# Side-chain changes in a minibinder for a Kiloniella hydrolase

The target is a dienelactone hydrolase family protein from Kiloniella, possibly one domain of it. Its site combines largely hydrophobic strands and helices with loops bearing charged and aromatic residues.

Target sequence: MERLFLKVGAGKFMQIIILPEIYGRTSFITKLEAIFLQQDISVKTLDPYEGKQPVFRDEQHAYDHFMSDCGHDGYLTLLQRTLEQTEGPLFFLGFSVGASTAWRALGDLDIANRVQCFVGFYPNQIRHHLALNPECPTMLIFPKEERHFSVGDAMAVLRQKDFLTCYQSVALHGFLNPSSSNFVADLSDDFLHVFQSTCCDDWNSDNRSSDDWESKLETYLSKHFQ

The starting 80-residue minibinder: EKLTEEEKQKRFVFKFVKGYKKDIFENPKLLVRFLKKLFPELFDPETASNDSPLFRKLRRLFPDVFGPDIDIDFLLEALF

The predicted pose of the binder on its target:
Amino acid sequence: MERLFLKVGAGKFMQIIILPEIYGRTSFITKLEAIFLQQDISVKTLDPYEGKQPVFRDEQHAYDHFMSDCGHDGYLTLLQRTLEQTEGPLFFLGFSVGASTAWRALGDLDIANRVQCFVGFYPNQIRHHLALNPECPTMLIFPKEERHFSVGDAMAVLRQKDFLTCYQSVALHGFLNPSSSNFVADLSDDFLHVFQSTCCDDWNSDNRSSDDWESKLETYLSKHFQ
Amino acid sequence: EKLTEEEKQKRFVFKFVKGYKKDIFENPKLLVRFLKKLFPELFDPETASNDSPLFRKLRRLFPDVFGPDIDIDFLLEALF
């Protein structure tokens, strides 16, 4: 189990950084970690609760706990510290507050230069940082609506940026995570299956052209989003 | 011939991005900015070449991106 330790000169392997929502490292997150690990893809997951595994009555309780124990600036600091101990190029995968924190980090050139790709679901705090221009392919998936800003207006700004692709779901904030009252099982299962379908193909055949990632991702996106 | 583990992971990112952001692959300036981040060795002045092992692998794996008009000279020109 030596691949979880820092490797000298290991700047050549990409690290997936998972940034969870306010519920922390839930079963949804651990399923996602398992999918990447089964493919020998290196992953680090932020934990705003540092392993404490709090139990939440509802979303408001989770939000209050997140703001008390971590906060938005605290989450950015946690990301920055995690990246100081991480070498190589990065793939950011973020949800809600985690997606917004990853977005904010792209305003730091030292971090942005390392990030190869960013996928973010339902970033709420992004409304305060719409002036940023990512220098890597960035996909943002928005819910049908948000309480604190116009999703349509935010996407109109974001879609003008060079590397931005924006999608909108008919589902509501948190639709991938069973911890959310807005959970939609087929959206979540299909999302997980996009990543599962690539594990055997890309590692064992140089002649396997084009057949799975590109097609399955496009199918998922066109099936579920606008 | 066979891809290293690093090349397989970079191919993963390349295919993932290709699946949701086709506009990058039709805009030479965006394509080269993306490629320079993912495969900086393609643009190393000492080794950049149409005959480099990496470029040949990429052209074989992604012929729809690296067609006959998209070679190292084209990519270097689009960089500036």

All structures and binding outcomes here are computed, and none comes from an assay. Each candidate is compared with the parent, the best design so far.

## G19P

What does proline do at binder position 19, in the first helix?

Prediction: G19P is predicted to bind far worse, with no reliable pose. Gly19 lies just against target Glu214, Leu217 and Glu218, and proline probably distorts the helix or crowds this spot.

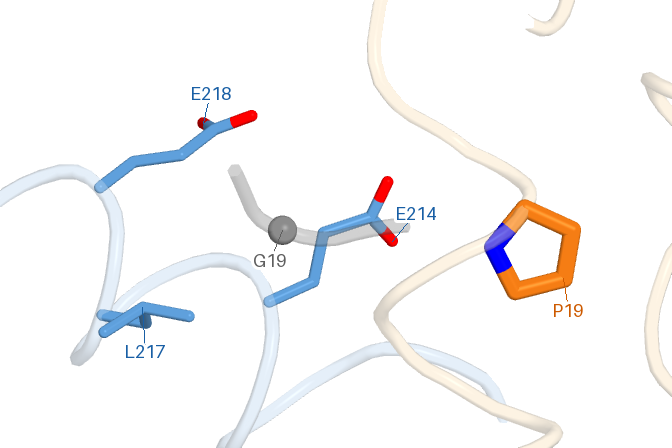
G19P overlaid on the parent's pose near target Glu214, Leu217 and Glu218, with the old residue gray, the new orange and the target blue. Only one of the repeated predictions is pictured each time, with dashes for its possible hydrogen bonds; the description keeps to bonds found in a majority of the models.

## E5P+K21A+L61F

How does the binder respond to three widely spaced changes?

Prediction: Predicted binding is far stronger, and this candidate becomes the parent. Leu61 in the fourth helix has no lasting contact, whereas Phe61 rests against target Trp203 and Asn204. Binder Pro5 still meets target Phe13, while binder Ala21 gives up lysine's contacts with target Phe163 and Leu164. The added aromatic packing may explain the gain, but no change is isolated.

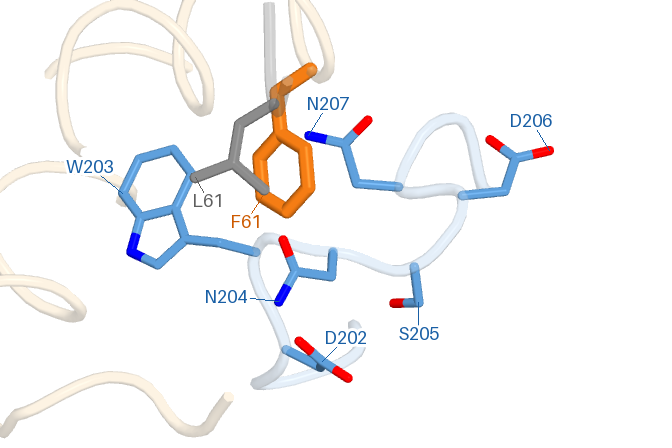
L61F beside target Trp203 and Asn204.

## P5D+I24K

What if binder positions 5 and 24 become charged?

Prediction: The pair is expected to reduce affinity sharply, and no dependable pose emerges. Ile24 in the second helix covers target Pro137 and Phe163, a nonpolar patch likely to disfavor lysine. P5D may also contribute.

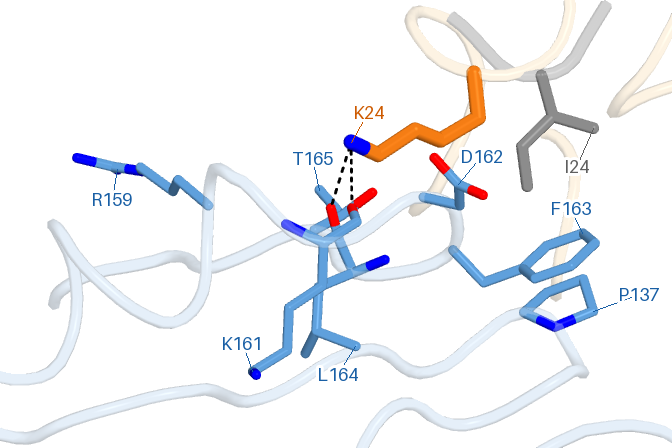
I24K near target Pro137 and Phe163.

## K15R+Y20F+L30N

What follows when binder Tyr20 loses its hydroxyl, alongside K15R and L30N?

Prediction: Predicted binding is about the same, so the parent stays. Phe20 loses the hydrogen bond to the target's Pro137 backbone but keeps Met139 and Leu217 and adds neighbors including Tyr167, which may compensate. Binder Arg15 trades a salt bridge with target Asp212 for contact with Trp213. Binder Asn30 keeps leucine's partners.

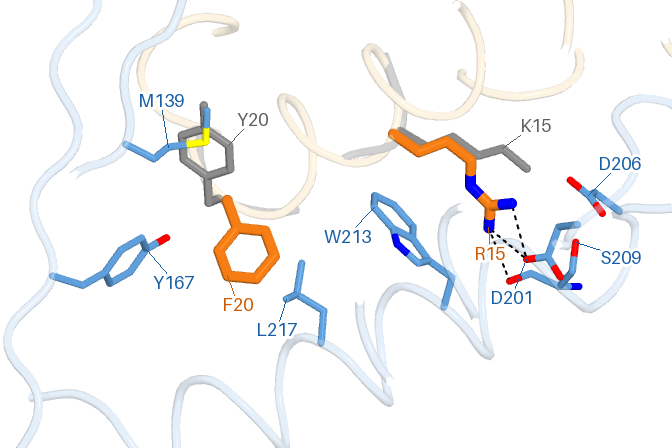
Y20F and K15R with target Met139, Tyr167, Trp213 and Leu217.

## K37Q

Can glutamine stand in for Lys37 in the binder's third helix?

Prediction: K37Q is predicted to bind much worse and cannot be placed with confidence. Lys37 donates hydrogen bonds to the backbone of target Ala112, Asn113 and Val115. That cluster of carbonyls probably suits a compact positive group better than a shorter, neutral side chain.

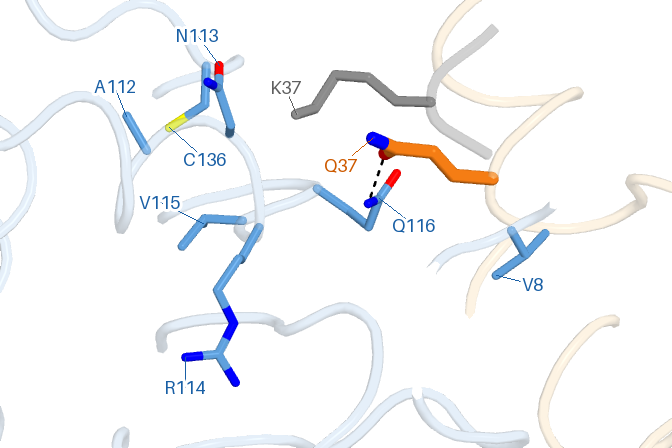
K37Q near target Ala112, Asn113 and Val115.

## F62Y

What does a hydroxyl do on binder loop residue Phe62?

Prediction: F62Y leaves expected affinity essentially unchanged and is not kept. Phe62 leans on target Trp203, which tyrosine only grazes, suggesting that this particular contact contributes little.

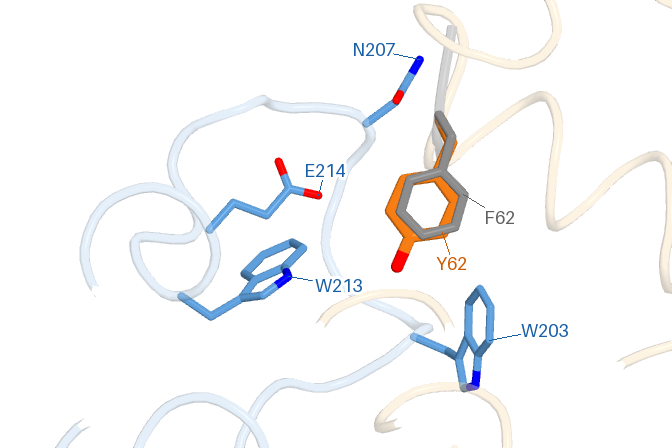
F62Y beside target Trp203.

## V13A+K18I+Y20R

How do these three changes along the first helix fare?

Prediction: Predicted binding is far weaker, with no trustworthy pose. In the parent, Val13 touches target Met14 and Phe91, and binder Lys18 pairs with target Glu214. The changes shrink one side chain, uncharge the other and put arginine where tyrosine meets a hydrophobic surface. Any could be responsible.

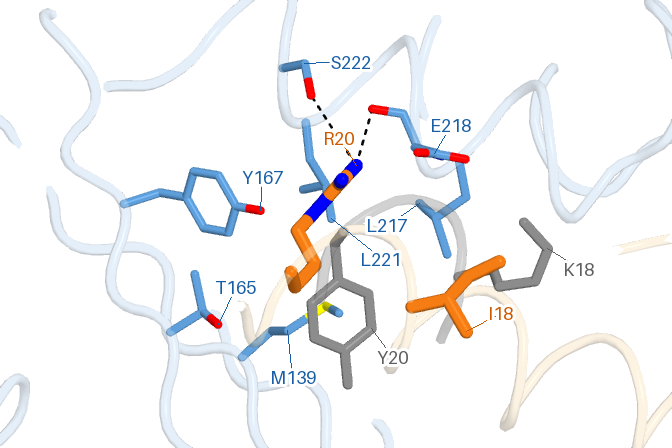
Y20R and K18I near target Met139, Leu217 and Glu218.

## E6F+Y20V

What if the binder gains a ring at position 6 and loses one at 20?

Prediction: This candidate is predicted to bind far worse. Phe6 keeps contact with target Phe13. Binder Val20 still reaches target Met139 and Leu217 but loses the bond to Pro137. The Y20F candidate tolerates that loss, so valine's smaller size or low helix propensity is a likelier cause, if E6F is not to blame.

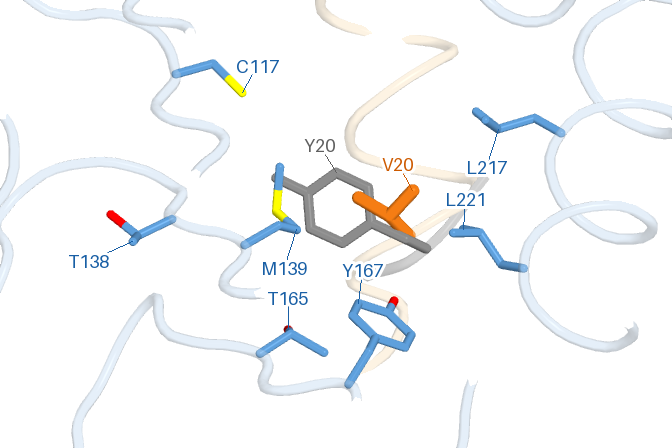
Y20V among target Met139, Tyr167, Leu217 and Leu221.

## I24L

Does the branching of binder residue 24 matter?

Prediction: I24L is predicted to bind about as well as the parent, which is retained. Leucine covers target Pro137 and Phe163 as isoleucine does, so either hydrophobic shape appears to serve.

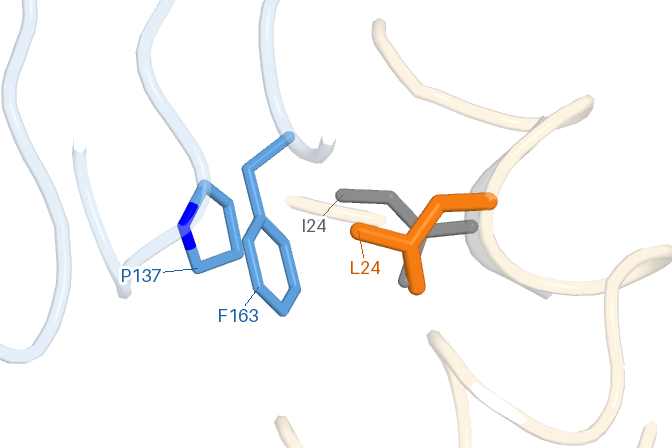
I24L against target Pro137 and Phe163.

## F16H+Y20R

What happens when binder Phe16 and Tyr20 become more polar?

Prediction: The changes are expected to reduce affinity greatly, and the pose becomes uncertain. Phe16 nestles among target Phe91, Cys117, Val119, Phe195 and Leu217, with binder Tyr20 one turn along. Burying histidine and arginine on this oily surface is probably costly, though their effects cannot be separated.

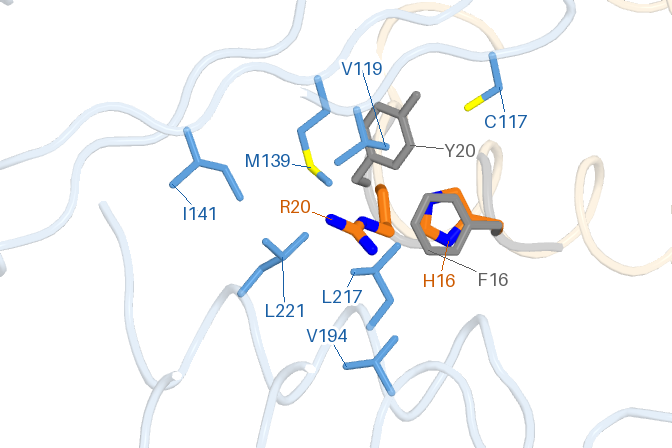
Y20R and F16H overlaid on the parent's pose near target Cys117, Val119, Met139 and Leu217.

## K37R

How does arginine compare with lysine at binder position 37?

Prediction: Predicted binding is weaker with K37R. Arginine keeps the backbone bonds to target Ala112 and Val115 but misses Asn113, and binder Leu38 loses its backbone bond to target Gln116. Charge alone seems insufficient, as the broad guanidinium group may fit less neatly.

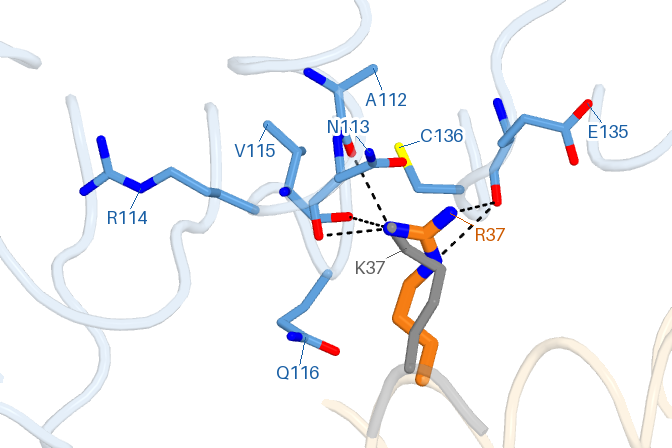
K37R with target Ala112, Asn113, Val115 and Gln116.

## G19N

What does asparagine do in place of binder Gly19?

Prediction: G19N is predicted to bind much worse. Asn19 presses on target Trp213 and Leu217, while binder Phe12 and Phe16 lose their respective contacts with those residues. A side chain here may wedge the helix out of position.

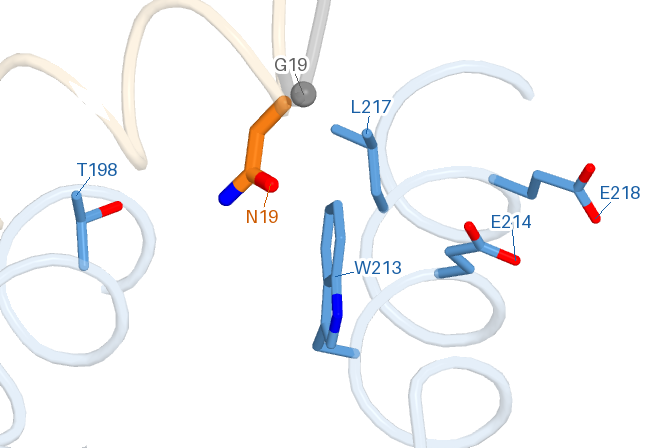
G19N beside target Trp213 and Leu217.

## F12W+F80K

What comes of a larger ring at binder position 12 and a terminal lysine?

Prediction: The pair is expected to enhance affinity and is carried forward. Like phenylalanine, Trp12 contacts target Phe91, Phe195 and Trp213, but it exchanges Ile16 for Phe36 and Trp203. Binder residue 80 makes no persistent contact in either form, so fuller occupation of the pocket is the likelier explanation, though it is not tested alone.

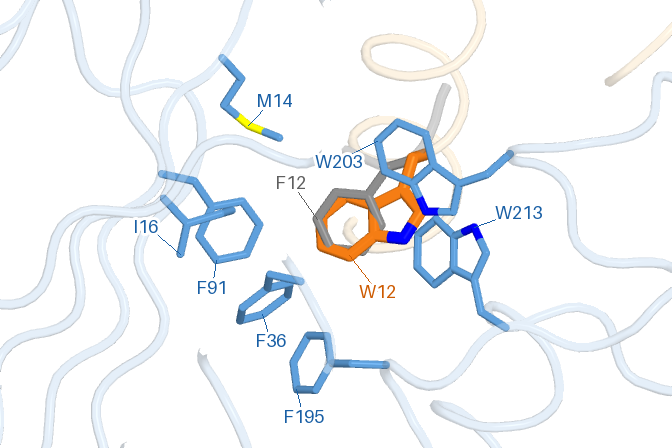
F12W among target Phe36, Phe91, Phe195, Trp203 and Trp213.

## R11F

What if Arg11 in the binder's first helix becomes phenylalanine?

Prediction: R11F is predicted to bind better and gives the new parent. Arginine's hydrogen bonds to the backbone of target Asp202 and Ser205 give way to packing against Trp203. Binder Lys2 and Leu3 also gain contacts with this target loop. Covering the indole ring may be worth more than polar bonds that compete with water.

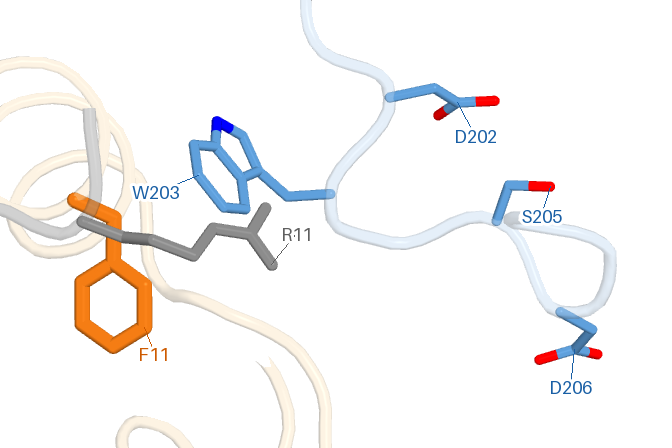
R11F near target Asp202, Trp203 and Ser205.

## K15R+K18R

How do arginines fare in place of two first-helix lysines?

Prediction: Predicted binding holds level, and the parent stays. The salt bridges from binder position 15 to target Asp201 and from binder position 18 to target Glu214 both persist. An extra bond from binder Arg15 to the target's Thr198 backbone brings no evident benefit.

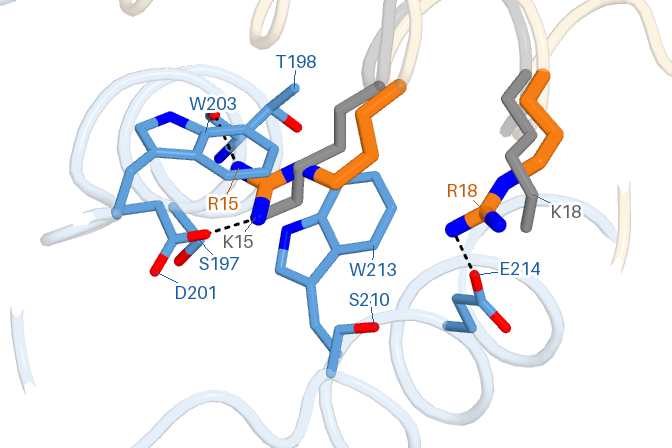
K15R and K18R with target Thr198, Asp201 and Glu214.

## E6S+V17Y+K22R

What is the effect of tyrosine at binder position 17, together with E6S and K22R?

Prediction: Predicted binding is far weaker. Tyr17 keeps valine's contact with target Pro137 and adds hydrogen bonds to the backbone there and at Phe118. However, binder Ser6 only brushes target Lys12 and Phe13, and binder Arg22 lacks lysine's salt bridge to target Glu218. Those losses, or tyrosine's bulk, may outweigh the new bonds.

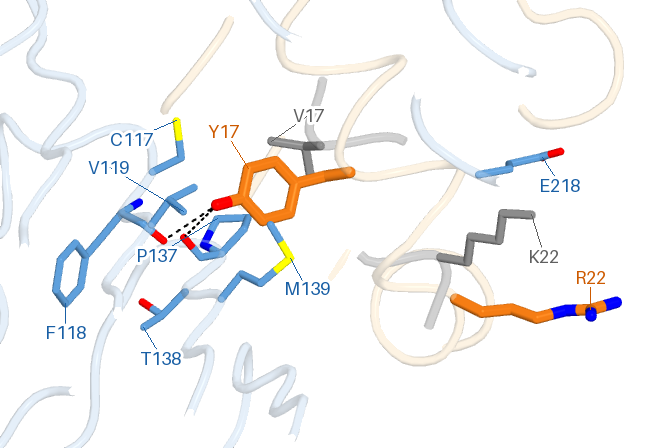
V17Y and K22R near target Phe118, Pro137 and Glu218.

## V13K+G19V

What happens with lysine at binder position 13 and valine at 19?

Prediction: The changes are expected to reduce affinity substantially. Lys13 retains target Met14 and Phe91 and hydrogen-bonds to Gln116, while binder Val19 bears on the target helix from Trp213 to Glu218. The added contacts do not explain the drop. Crowding at position 19 would fit the other glycine replacements, although a partly buried lysine could also be costly.

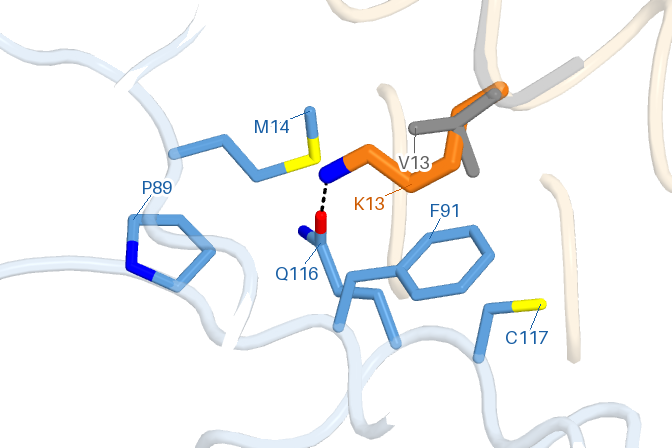
V13K near target Met14, Phe91 and Gln116.

## What does this target want from a binder?

The best design carries E5P+R11F+F12W+K21A+L61F+F80K. It is predicted to bind far better than the start, with a confidently modelled interface.

Its sequence: EKLTPEEKQKFWVFKFVKGYAKDIFENPKLLVRFLKKLFPELFDPETASNDSPLFRKLRRFFPDVFGPDIDIDFLLEALK

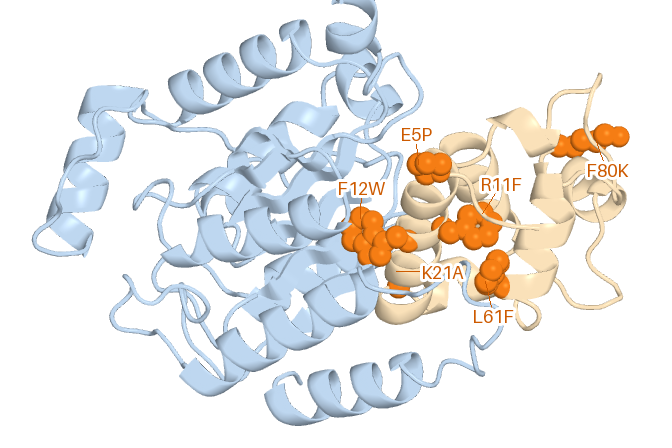
The final complex, with the target pale blue, the binder pale orange and side chains that differ from the start as orange spheres.

The predictions favor an aromatic face on the binder's first helix. Trp12 fills the pocket around target Phe36, Phe91 and Phe195, binder Phe16 covers the neighboring strands, and tyrosine or phenylalanine at position 20 meets target Met139 and Leu217. They also favor binder Phe11, and probably Phe61, against target Trp203.

Elsewhere, the preferred binder residues are lysine at 37 for the target's backbone carbonyls, isoleucine or leucine at 24 for target Pro137 and Phe163, and glycine at 19, where the helices pass closely. Either lysine or arginine serves at 15 and 18, opposite acidic target residues.

The predictions argue against bulk at binder position 19 and against replacing Lys37, even with arginine. Less certainly, because the changes come in groups, they disfavor polar or charged replacements at 13, 16 and 24, and arginine or valine at 20. Extra contacts alone do not ensure stronger predicted binding.